The target was a response regulator from Pedobacter, and the sequence used may be only one domain of it: MEKKILVIDDNADILELVTMILELDGFEVVSSKNGLETESLVAEHKPDAILLDVLLGNVDGRYLCHLVKSNSETSHIPVIMISASHAARSIQEGYCQPDDFVSKPFDIDDLVFRIRKLL
The starting binder was a nanobody, numbered sequentially from its first residue: QVQLQESGGGSVQAGGSLKLSCAASGRSISSYAIGWFRQAPGQDREFVATIYSDGYALYADSVKGRFTISRDNAKNTGYLQMNSLKPEDTAVYYCAAGNRYVTTFDENWDYWGQGTQVTVSS

Predicted starting complex, target first:
Amino acid sequence: MEKKILVIDDNADILELVTMILELDGFEVVSSKNGLETESLVAEHKPDAILLDVLLGNVDGRYLCHLVKSNSETSHIPVIMISASHAARSIQEGYCQPDDFVSKPFDIDDLVFRIRKLL
Amino acid sequence: QVQLQESGGGSVQAGGSLKLSCAASGRSISSYAIGWFRQAPGQDREFVATIYSDGYALYADSVKGRFTISRDNAKNTGYLQMNSLKPEDTAVYYCAAGNRYVTTFDENWDYWGQGTQVTVSS
């Protein structure tokens, strides 16, 4: 059946673009600009993969990744972190390792490929 | 409201150790992240360490391996153990409390202590 992707990014333009491309590629998309909603959205929608921005206003996406991976009910869900190159280099020992990293700006076709690879 | 009070600052020789405490009052901080930041004269305030409510800790690269953040929720207190201190660690150290998912950027933290001076002599 149709795979469900959760997309969390506080940039409305990125959310709109990614949602459109993923829906055209046959995915169901759930999206939010609010990092505070991440745990509840994962529990409610049980997505097949998560795209997660590193910086979500006053919320740290790296800690959200840790929470997903450390919870036995959600640890199986692939997480792709999306970040500016400088922010990606600030990810250090001690953070949970996501399944993949994508730097901003990113190639949309490459993003879709990376998602398909993890499903 | 949460009020934060730092203690344990002082002067120490290079290579020495200090332990800072951050006592919280007003309400329990068990659901907050606790952070430590520092500011040297003429510098911007910089991130040192944070510990989230589940005990997960992060450190600035400059202090990793030398500093240990911890918390005791029963005492409503956070701690920063500082070992192998260097002159460049000289600063006013601030305790902060923030939302459960807070970033390492100081502008995103909600509550701040008054600061405690740490001076490391060569």
All structures and outcomes described here were computed, the effect of each mutation being inferred from interface scores and never measured by experiment.

The first step placed arginine in place of Asp54, valine in place of Asn99, lysine in place of Arg100 and tyrosine in place of Phe105. Asp54, in CDR2, hydrogen-bonded to the target's Tyr63 and His66 and packed against Tyr63. The other three lay in CDR3: Asn99 hydrogen-bonded to the backbone of the target's Asn58, Arg100 formed a salt bridge with Glu39, and Phe105 packed against Leu55. The takeaway for the four mutations together was a large predicted deterioration in binding, and the starting design remained the running best. The model did not settle on a reliable placement for the variant, so its new contacts cannot be described. One plausible factor is that arginine reversed the charge of Asp54 beside a histidine.

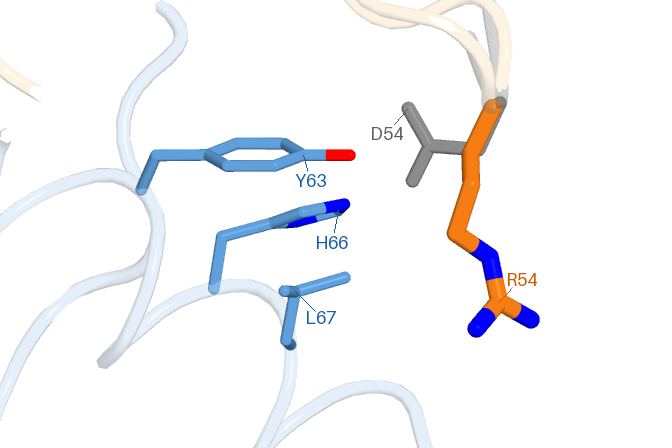
Close-up of arginine in place of Asp54, laid onto the earlier design's pose, with the old side chain in gray, the new one in orange and the target's Tyr63, His66 and Leu67 in blue. These views use one predicted model apiece and draw its polar contacts as dashes; the text follows the consensus of the predictions, so the two can differ.

The second step combined arginine in place of Tyr52 with three CDR3 mutations: asparagine in place of Tyr101, histidine in place of Thr103 and serine in place of Thr104. Tyr52, in CDR2, packed against the target's Tyr63. Tyr101 packed against Leu36, Val59, Tyr63, Leu64 and Leu67, hydrogen-bonded to Glu39, and shared a backbone-to-backbone hydrogen bond with Asp60. Thr103 packed against Asn58, Val59 and Asp60, while Thr104 made only marginal contact with Asp60 and Arg62. It was through these four mutations that the binder was modified, and its predicted affinity for the target fell sharply. The starting design was kept. No dependable pose emerged, but asparagine offers neither the ring nor the hydroxyl of Tyr101, which may have contributed.

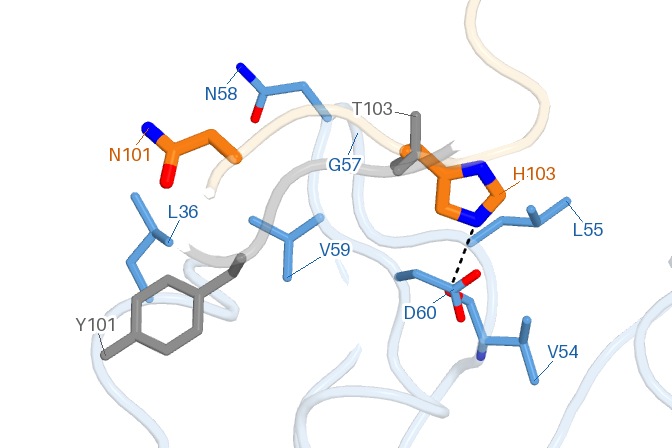
Close-up of asparagine in place of Tyr101 and histidine in place of Thr103, with the target's Leu36, Val54, Leu55, Gly57, Asn58, Val59 and Asp60.

The third step introduced tyrosine in place of Leu58, threonine in place of Asn99, glutamate in place of Arg100 and lysine in place of Thr103. Leu58, in CDR2, had no lasting contact with the target. Asn99 held the backbone of the target's Asn58, Arg100 paired with Glu39, and Thr103 packed against Asn58, Val59 and Asp60. Summed up in a word, the predicted effect on binding was "worse", and by a wide margin, so the running best was unchanged. The new contacts could not be resolved with confidence. Glutamate at position 100 would have faced the target's Glu39 with a like charge, a possible source of repulsion.

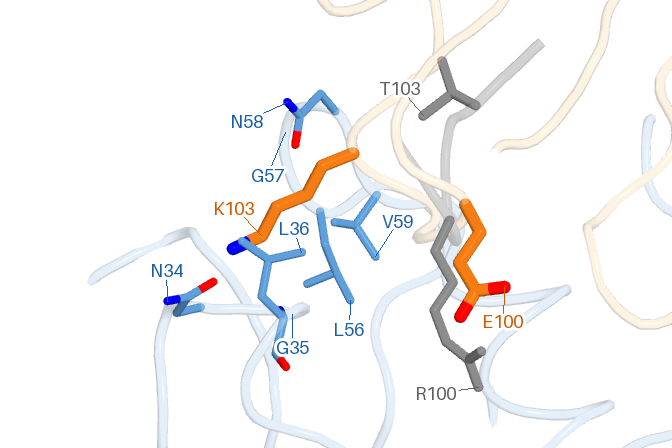
Close-up of lysine in place of Thr103 and glutamate in place of Arg100, laid onto the earlier design's pose, with the target's Asn34, Gly35, Leu36, Leu56, Gly57, Asn58 and Val59.

The fourth step made three mutations in CDR2, asparagine in place of Tyr52, alanine in place of Asp54 and tyrosine in place of Leu58, and one in CDR3, phenylalanine in place of Tyr101. Tyr52 packed against the target's Tyr63, and Asp54 both packed there and hydrogen-bonded to Tyr63 and His66. Leu58 was not engaged. Tyr101 filled the site bounded by Leu36, Val59, Tyr63, Leu64 and Leu67, with hydrogen bonds to Glu39 and, through its backbone, to Asp60. For this variant, predicted target affinity was far lower than that of the running best, which was retained. The modelled position was too uncertain to read contacts from. Alanine cannot hydrogen-bond through its side chain as Asp54 did, and phenylalanine lacks the hydroxyl of Tyr101; either loss may have mattered.

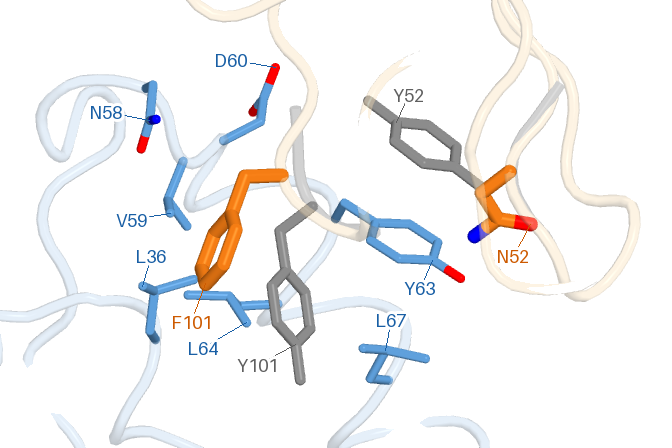
Close-up of phenylalanine in place of Tyr101 and asparagine in place of Tyr52, laid onto the earlier design's pose, with the target's Leu36, Asn58, Val59, Asp60, Tyr63, Leu64 and Leu67.

The fifth step was confined to CDR3, with threonine in place of Asn99 and serine in place of Tyr101. Asn99 hydrogen-bonded to the backbone of the target's Asn58; Tyr101 made the same broad packing and hydrogen bonds as before. With both mutations in place, the target was predicted to be engaged far less well than by the running best, still the starting design. Once more the variant had no trustworthy pose. Serine is much smaller than tyrosine and has no ring, so it probably could not fill the same nonpolar site.

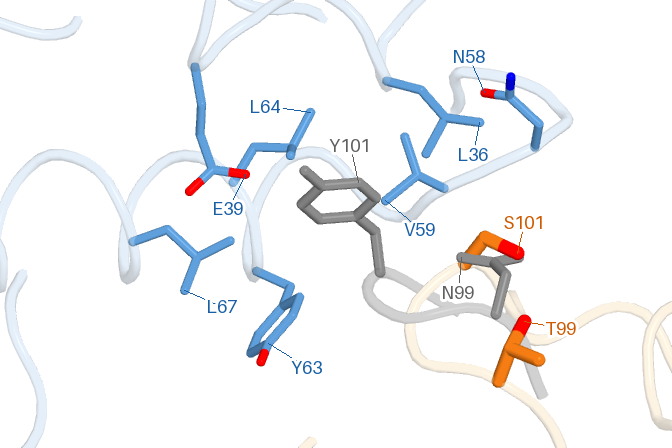
Close-up of serine in place of Tyr101 and threonine in place of Asn99, with the target's Leu36, Glu39, Asn58, Val59, Tyr63, Leu64 and Leu67.

The sixth step placed histidine in place of Tyr32, phenylalanine in place of Tyr56, threonine in place of Ala57 and aspartate in place of Thr104. Tyr32, in CDR1, and Ala57, in CDR2, had no stable contact with the target. Tyr56, in CDR2, packed against the target's Tyr63, His66 and Tyr95 and hydrogen-bonded to the backbone of Cys96. Thr104, in CDR3, only grazed Asp60 and Arg62. The takeaway for this set was that predicted binding held steady, and the starting design stayed as the running best. Phe56 kept the packing but lost the hydrogen bond, and Asn99 lost its bond to the backbone of Asn58. Asp104 gained a salt bridge with Arg62 while sitting near the like charge of Asp60. These gains and losses may have roughly cancelled.

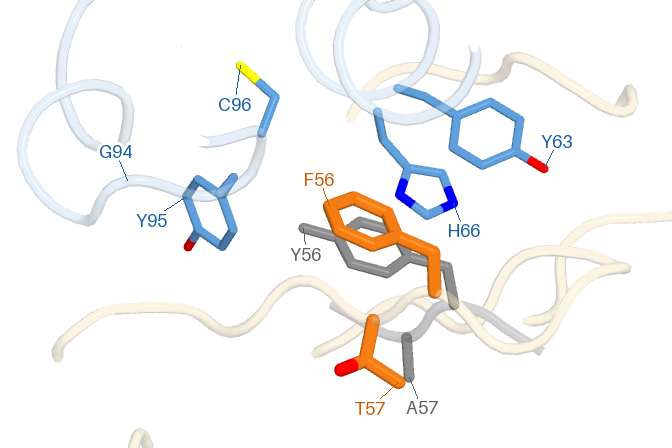
Close-up of phenylalanine in place of Tyr56 and threonine in place of Ala57, with the target's Tyr63, His66, Gly94, Tyr95 and Cys96.

The seventh step paired arginine in place of Tyr56 with tryptophan in place of Tyr101. Tyr56 packed against the target's Tyr63, His66 and Tyr95 and bonded to the backbone of Cys96, while Tyr101 occupied its largely nonpolar site and hydrogen-bonded to Glu39. It was through these two mutations that the binder was modified, and its predicted affinity for the target dropped steeply; the running best did not change. The resulting interface was not modelled reliably. Arginine lacks the aromatic ring of Tyr56, which offers one likely reason.

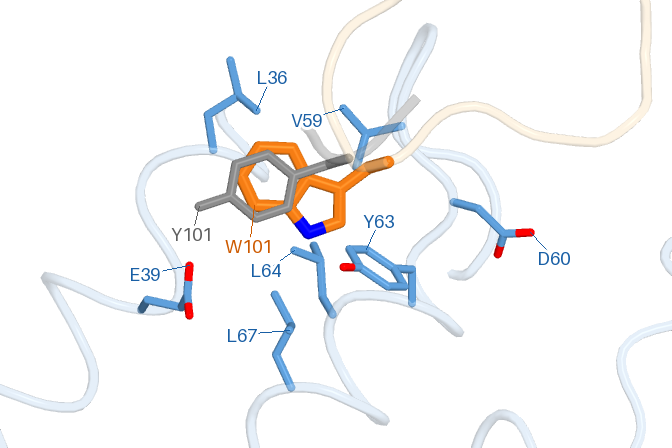
Close-up of tryptophan in place of Tyr101, with the target's Leu36, Glu39, Val59, Asp60, Tyr63, Leu64 and Leu67.

The eighth step made two mutations in CDR2, threonine in place of Asp54 and serine in place of Tyr56, and two in CDR3, isoleucine in place of Asn99 and tyrosine in place of Asn108. Asp54 hydrogen-bonded to the target's Tyr63 and His66, and Tyr56 packed against Tyr63, His66 and Tyr95. Asn99 bonded to the backbone of Asn58, against which Asn108 packed. In a word, the predicted outcome was "worse", again by a large margin, and the starting design was carried forward. No new contacts could be assigned with confidence. The combined loss of a negative charge at position 54 and a ring at position 56 may have weakened the CDR2 contact.

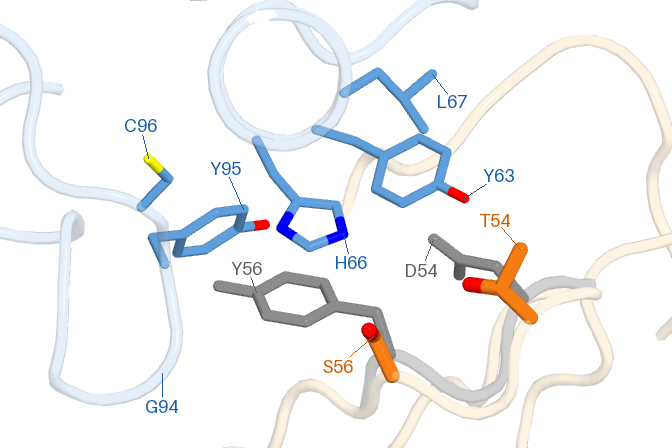
Close-up of serine in place of Tyr56 and threonine in place of Asp54, laid onto the earlier design's pose, with the target's Tyr63, His66, Leu67, Gly94, Tyr95 and Cys96.

The ninth step changed two neighbours in CDR3, with lysine in place of Arg100 and arginine in place of Tyr101. Arg100 formed the salt bridge with the target's Glu39, to which Tyr101 also hydrogen-bonded while packing among Leu36, Val59, Tyr63, Leu64 and Leu67. The variant's predicted target affinity was far lower than that of the running best, which remained the starting design. Its placement was again unresolved. Arginine would have brought a charge to a mostly nonpolar site, a probable penalty.

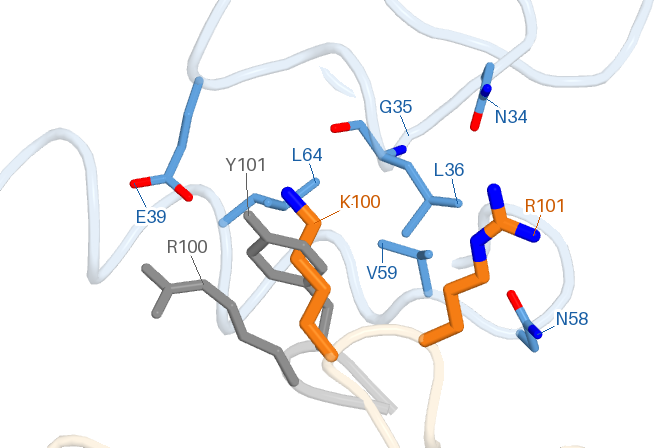
Close-up of arginine in place of Tyr101 and lysine in place of Arg100, laid onto the earlier design's pose, with the target's Asn34, Gly35, Leu36, Glu39, Asn58, Val59 and Leu64.

The tenth step joined phenylalanine in place of Tyr56 to asparagine in place of Thr103. Tyr56 packed against the target's Tyr63, His66 and Tyr95 and bonded to the backbone of Cys96; Thr103 packed against Asn58, Val59 and Asp60. With both in place, the target was predicted to be engaged better than by the running best, and this variant replaced the starting design. Phe56 now also reached Arg62 and Ile91. Asn103 kept its predecessor's packing and added a hydrogen bond to the backbone of Gly57 and a backbone-to-backbone one with Asn58. Leu58 packed against Arg62, Tyr59 against Gln92, and the backbone of Thr104 bonded to Asp60. Against this, Asn99 lost its hydrogen bond, Arg100 its salt bridge and Asn108 its packing. The polar amide of Asn103 may have helped, though the two mutations were not separated.

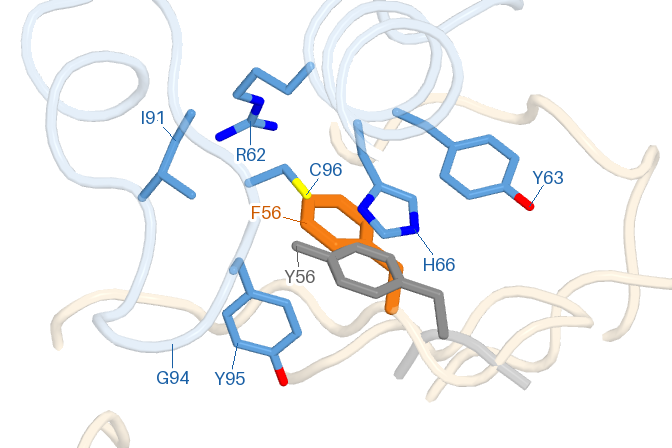
Close-up of phenylalanine in place of Tyr56, with the target's Arg62, Tyr63, His66, Ile91, Gly94, Tyr95 and Cys96.

The eleventh step, built on that variant, placed threonine in place of Ala57, phenylalanine in place of Asn99, aspartate in place of Thr104 and proline in place of Asp106. Ala57 packed against the target's Tyr95. Asn99 and Asp106, both in CDR3, were at the margin of Asn58. Thr104 hydrogen-bonded to Arg62 and, through its backbone, to Asp60. The takeaway for the four mutations was a predicted improvement in binding, and the variant became the running best. Phe99 packed against Asn58 and Val59, and Asp104 formed a salt bridge with Arg62 despite the nearby Asp60. Asn108 regained its packing on Asn58, whereas Asn103 no longer packed against Val59; Thr57 and Pro106 had no firm contact. The larger nonpolar surface of Phe99 may have contributed, but no single mutation can be credited.

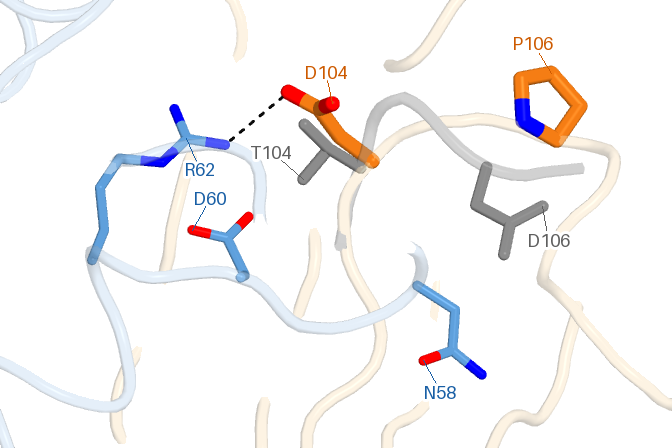
Close-up of aspartate in place of Thr104 and proline in place of Asp106, with the target's Asn58, Asp60 and Arg62.

The twelfth step placed asparagine in place of Tyr32, in CDR1, and proline in place of Tyr59, in CDR2. Neither original residue had a stable contact with the target in the running best. It was through these mutations that the binder was modified, and its predicted affinity for the target rose; the variant was carried forward. Neither new residue touched the target, and the one recorded gain was packing of Phe56 against Cys96. The contacts do not adequately explain the improvement.

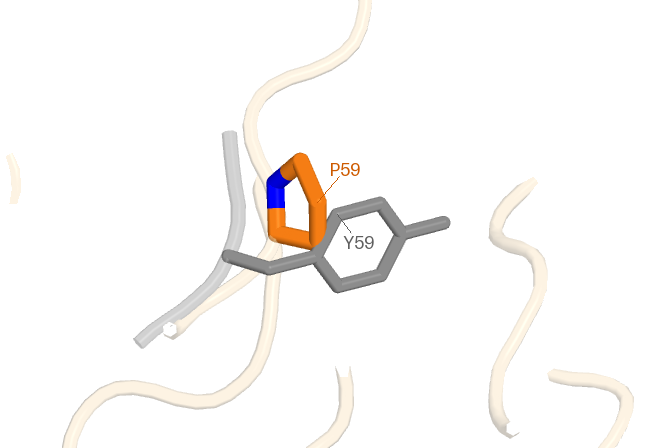
Close-up of proline in place of Tyr59, with no target residue close enough to be drawn.

The thirteenth step combined tryptophan in place of Phe56, glutamine in place of Pro59, isoleucine in place of Phe99 and isoleucine in place of Tyr101. Phe56 packed against the target's Tyr63, His66 and Cys96, and Phe99 against Asn58 and Val59. Pro59 was not engaged, and Tyr101 retained its full set of contacts. In a word, the prediction for binding was "worse", and the running best stood. Trp56 gained packing on Arg62 and Tyr95 and a hydrogen bond to the backbone of Tyr95. Lys64, in the framework, formed a salt bridge with Glu93, and Arg100 recovered its own with Glu39. Ile99, however, barely met Leu36 and Asn58, Gln59 only skirted Tyr95, and Ile101 lost Leu67 and the hydrogen bond to Glu39. Isoleucine's lack of a hydroxyl accounts for that last loss and may have outweighed the gains.

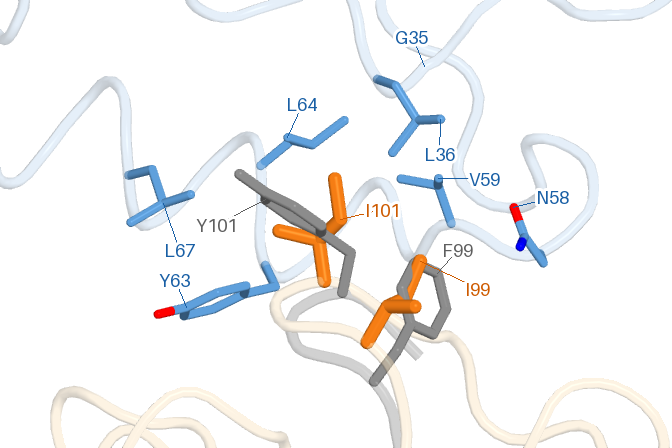
Close-up of isoleucine in place of Tyr101 and isoleucine in place of Phe99, with the target's Gly35, Leu36, Asn58, Val59, Tyr63, Leu64 and Leu67.

The fourteenth step placed proline in place of Phe99 and aspartate in place of Asn103. Phe99 packed against the target's Asn58 and Val59. Asn103 packed against Asn58 and Asp60, bonded to the backbone of Gly57 and shared a backbone-to-backbone hydrogen bond with Asn58. Predicted target affinity was far lower than that of the running best, which was kept. Pro99 had no firm contact, Asp103 lost the bond to Gly57, and Phe105 no longer packed against Leu55. The added negative charge of Asp103 beside the target's Asp60 may also have been unfavorable.

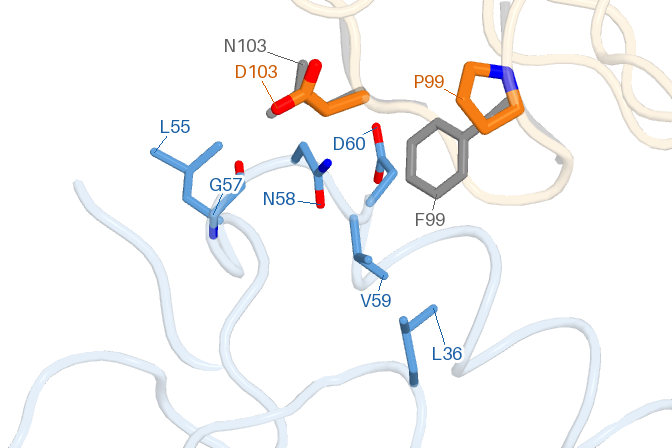
Close-up of aspartate in place of Asn103 and proline in place of Phe99, with the target's Leu36, Leu55, Gly57, Asn58, Val59 and Asp60.

The fifteenth step placed methionine in place of Thr57, valine in place of Leu58, tryptophan in place of Tyr101 and serine in place of Phe105. Thr57 was unengaged, Leu58 packed against the target's Arg62, Tyr101 held its usual site, and Phe105 packed against Leu55. With these mutations in place, the target was predicted to be engaged less well than by the running best, which was retained. Met57 reached Tyr95, Val58 added Ser90, Phe56 exchanged Cys96 for Arg62, and Pro59 packed against Gln92; the backbone of Gly55 also bonded to Tyr95. Yet Trp101 lost Leu64, Leu67 and the hydrogen bond to Glu39, and Ser105 made no firm contact. Small, polar serine probably could not replace the nonpolar packing of Phe105.

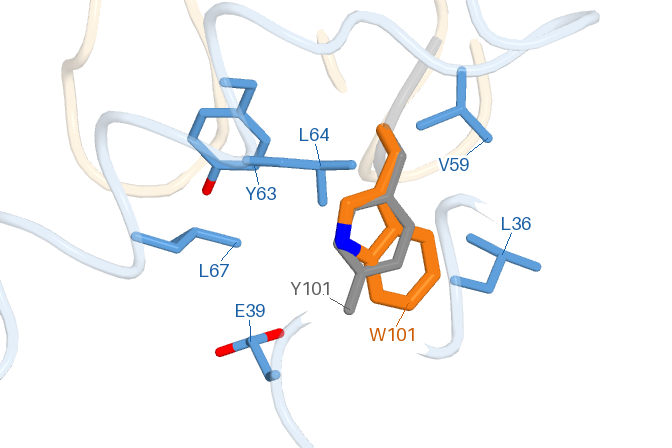
Close-up of tryptophan in place of Tyr101, with the target's Leu36, Glu39, Val59, Tyr63, Leu64 and Leu67.

The sixteenth step placed tryptophan in place of Phe56 and lysine in place of Asn103. Phe56 packed against the target's Tyr63, His66 and Cys96; Asn103 packed against Asn58 and Asp60 and hydrogen-bonded to the backbones of Gly57 and Asn58, the latter through its own backbone. The takeaway for the pair was a large predicted deterioration in binding, and the running best was left in place. Trp56 added Arg62, Tyr95 and a hydrogen bond to the backbone of Tyr95, while Lys103 preserved the earlier contacts and added packing on Gly57. The contacts therefore give no explanation for the decline.

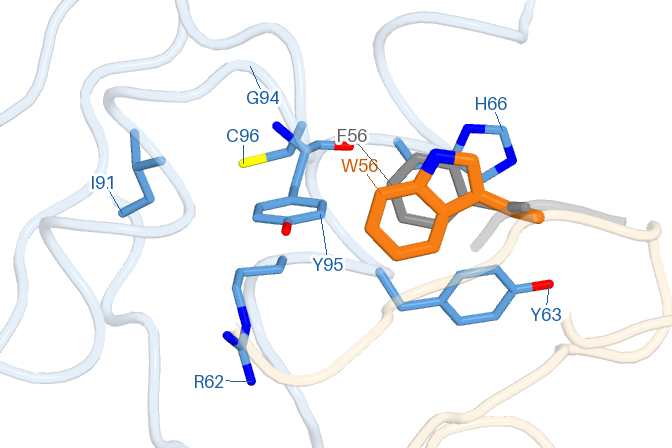
Close-up of tryptophan in place of Phe56, with the target's Arg62, Tyr63, His66, Ile91, Gly94, Tyr95 and Cys96.

The overall best design was the variant from the twelfth step, predicted to bind far better than the starting nanobody: QVQLQESGGGSVQAGGSLKLSCAASGRSISSNAIGWFRQAPGQDREFVATIYSDGFTLPADSVKGRFTISRDNAKNTGYLQMNSLKPEDTAVYYCAAGFRYVNDFPENWDYWGQGTQVTVSS

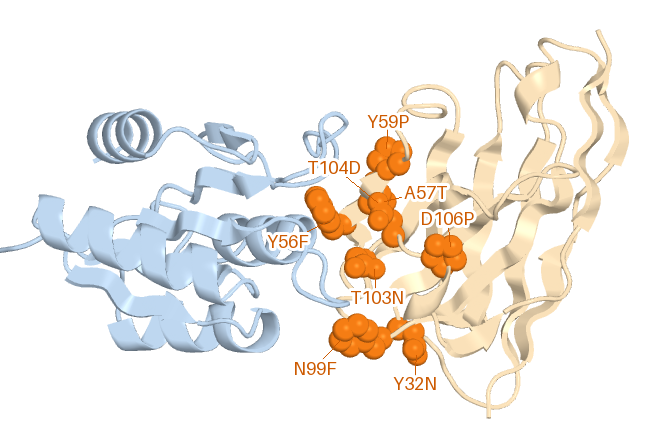
The whole final complex, with the target in pale blue, the binder in pale orange and the side chains that differ from the start as orange spheres.

Taken together, the predictions favor a binder that keeps tyrosine at position 101, where a ring packs among the target's Leu36, Val59, Tyr63, Leu64 and Leu67 and a hydrogen bond reaches Glu39. Every replacement tried there, whether small, charged, aliphatic or aromatic, accompanied a predicted loss, although always alongside other mutations. Position 56 appears to want an aromatic side chain against Tyr63 and His66: phenylalanine was accepted, whereas arginine, serine and the larger tryptophan appeared only in weaker variants. Asp54 and Tyr52 are best retained beside Tyr63, though their replacements were never tested alone.

In CDR3, asparagine at position 103 is favored near Gly57 and Asn58, with aspartate and lysine better avoided. Phenylalanine suits position 99, where isoleucine and proline lost packing, and Phe105 is worth keeping against Leu55. Aspartate at position 104 can pair with Arg62 and was tolerated despite the nearby Asp60, but its own contribution is unresolved. The salt bridge from Arg100 to Glu39 seems dispensable, since it was absent from the best design, yet reversing that charge is a risk. Finally, asparagine at position 32 and proline at position 59 came with a predicted gain without touching the target, a reminder that contacts alone do not account for every result.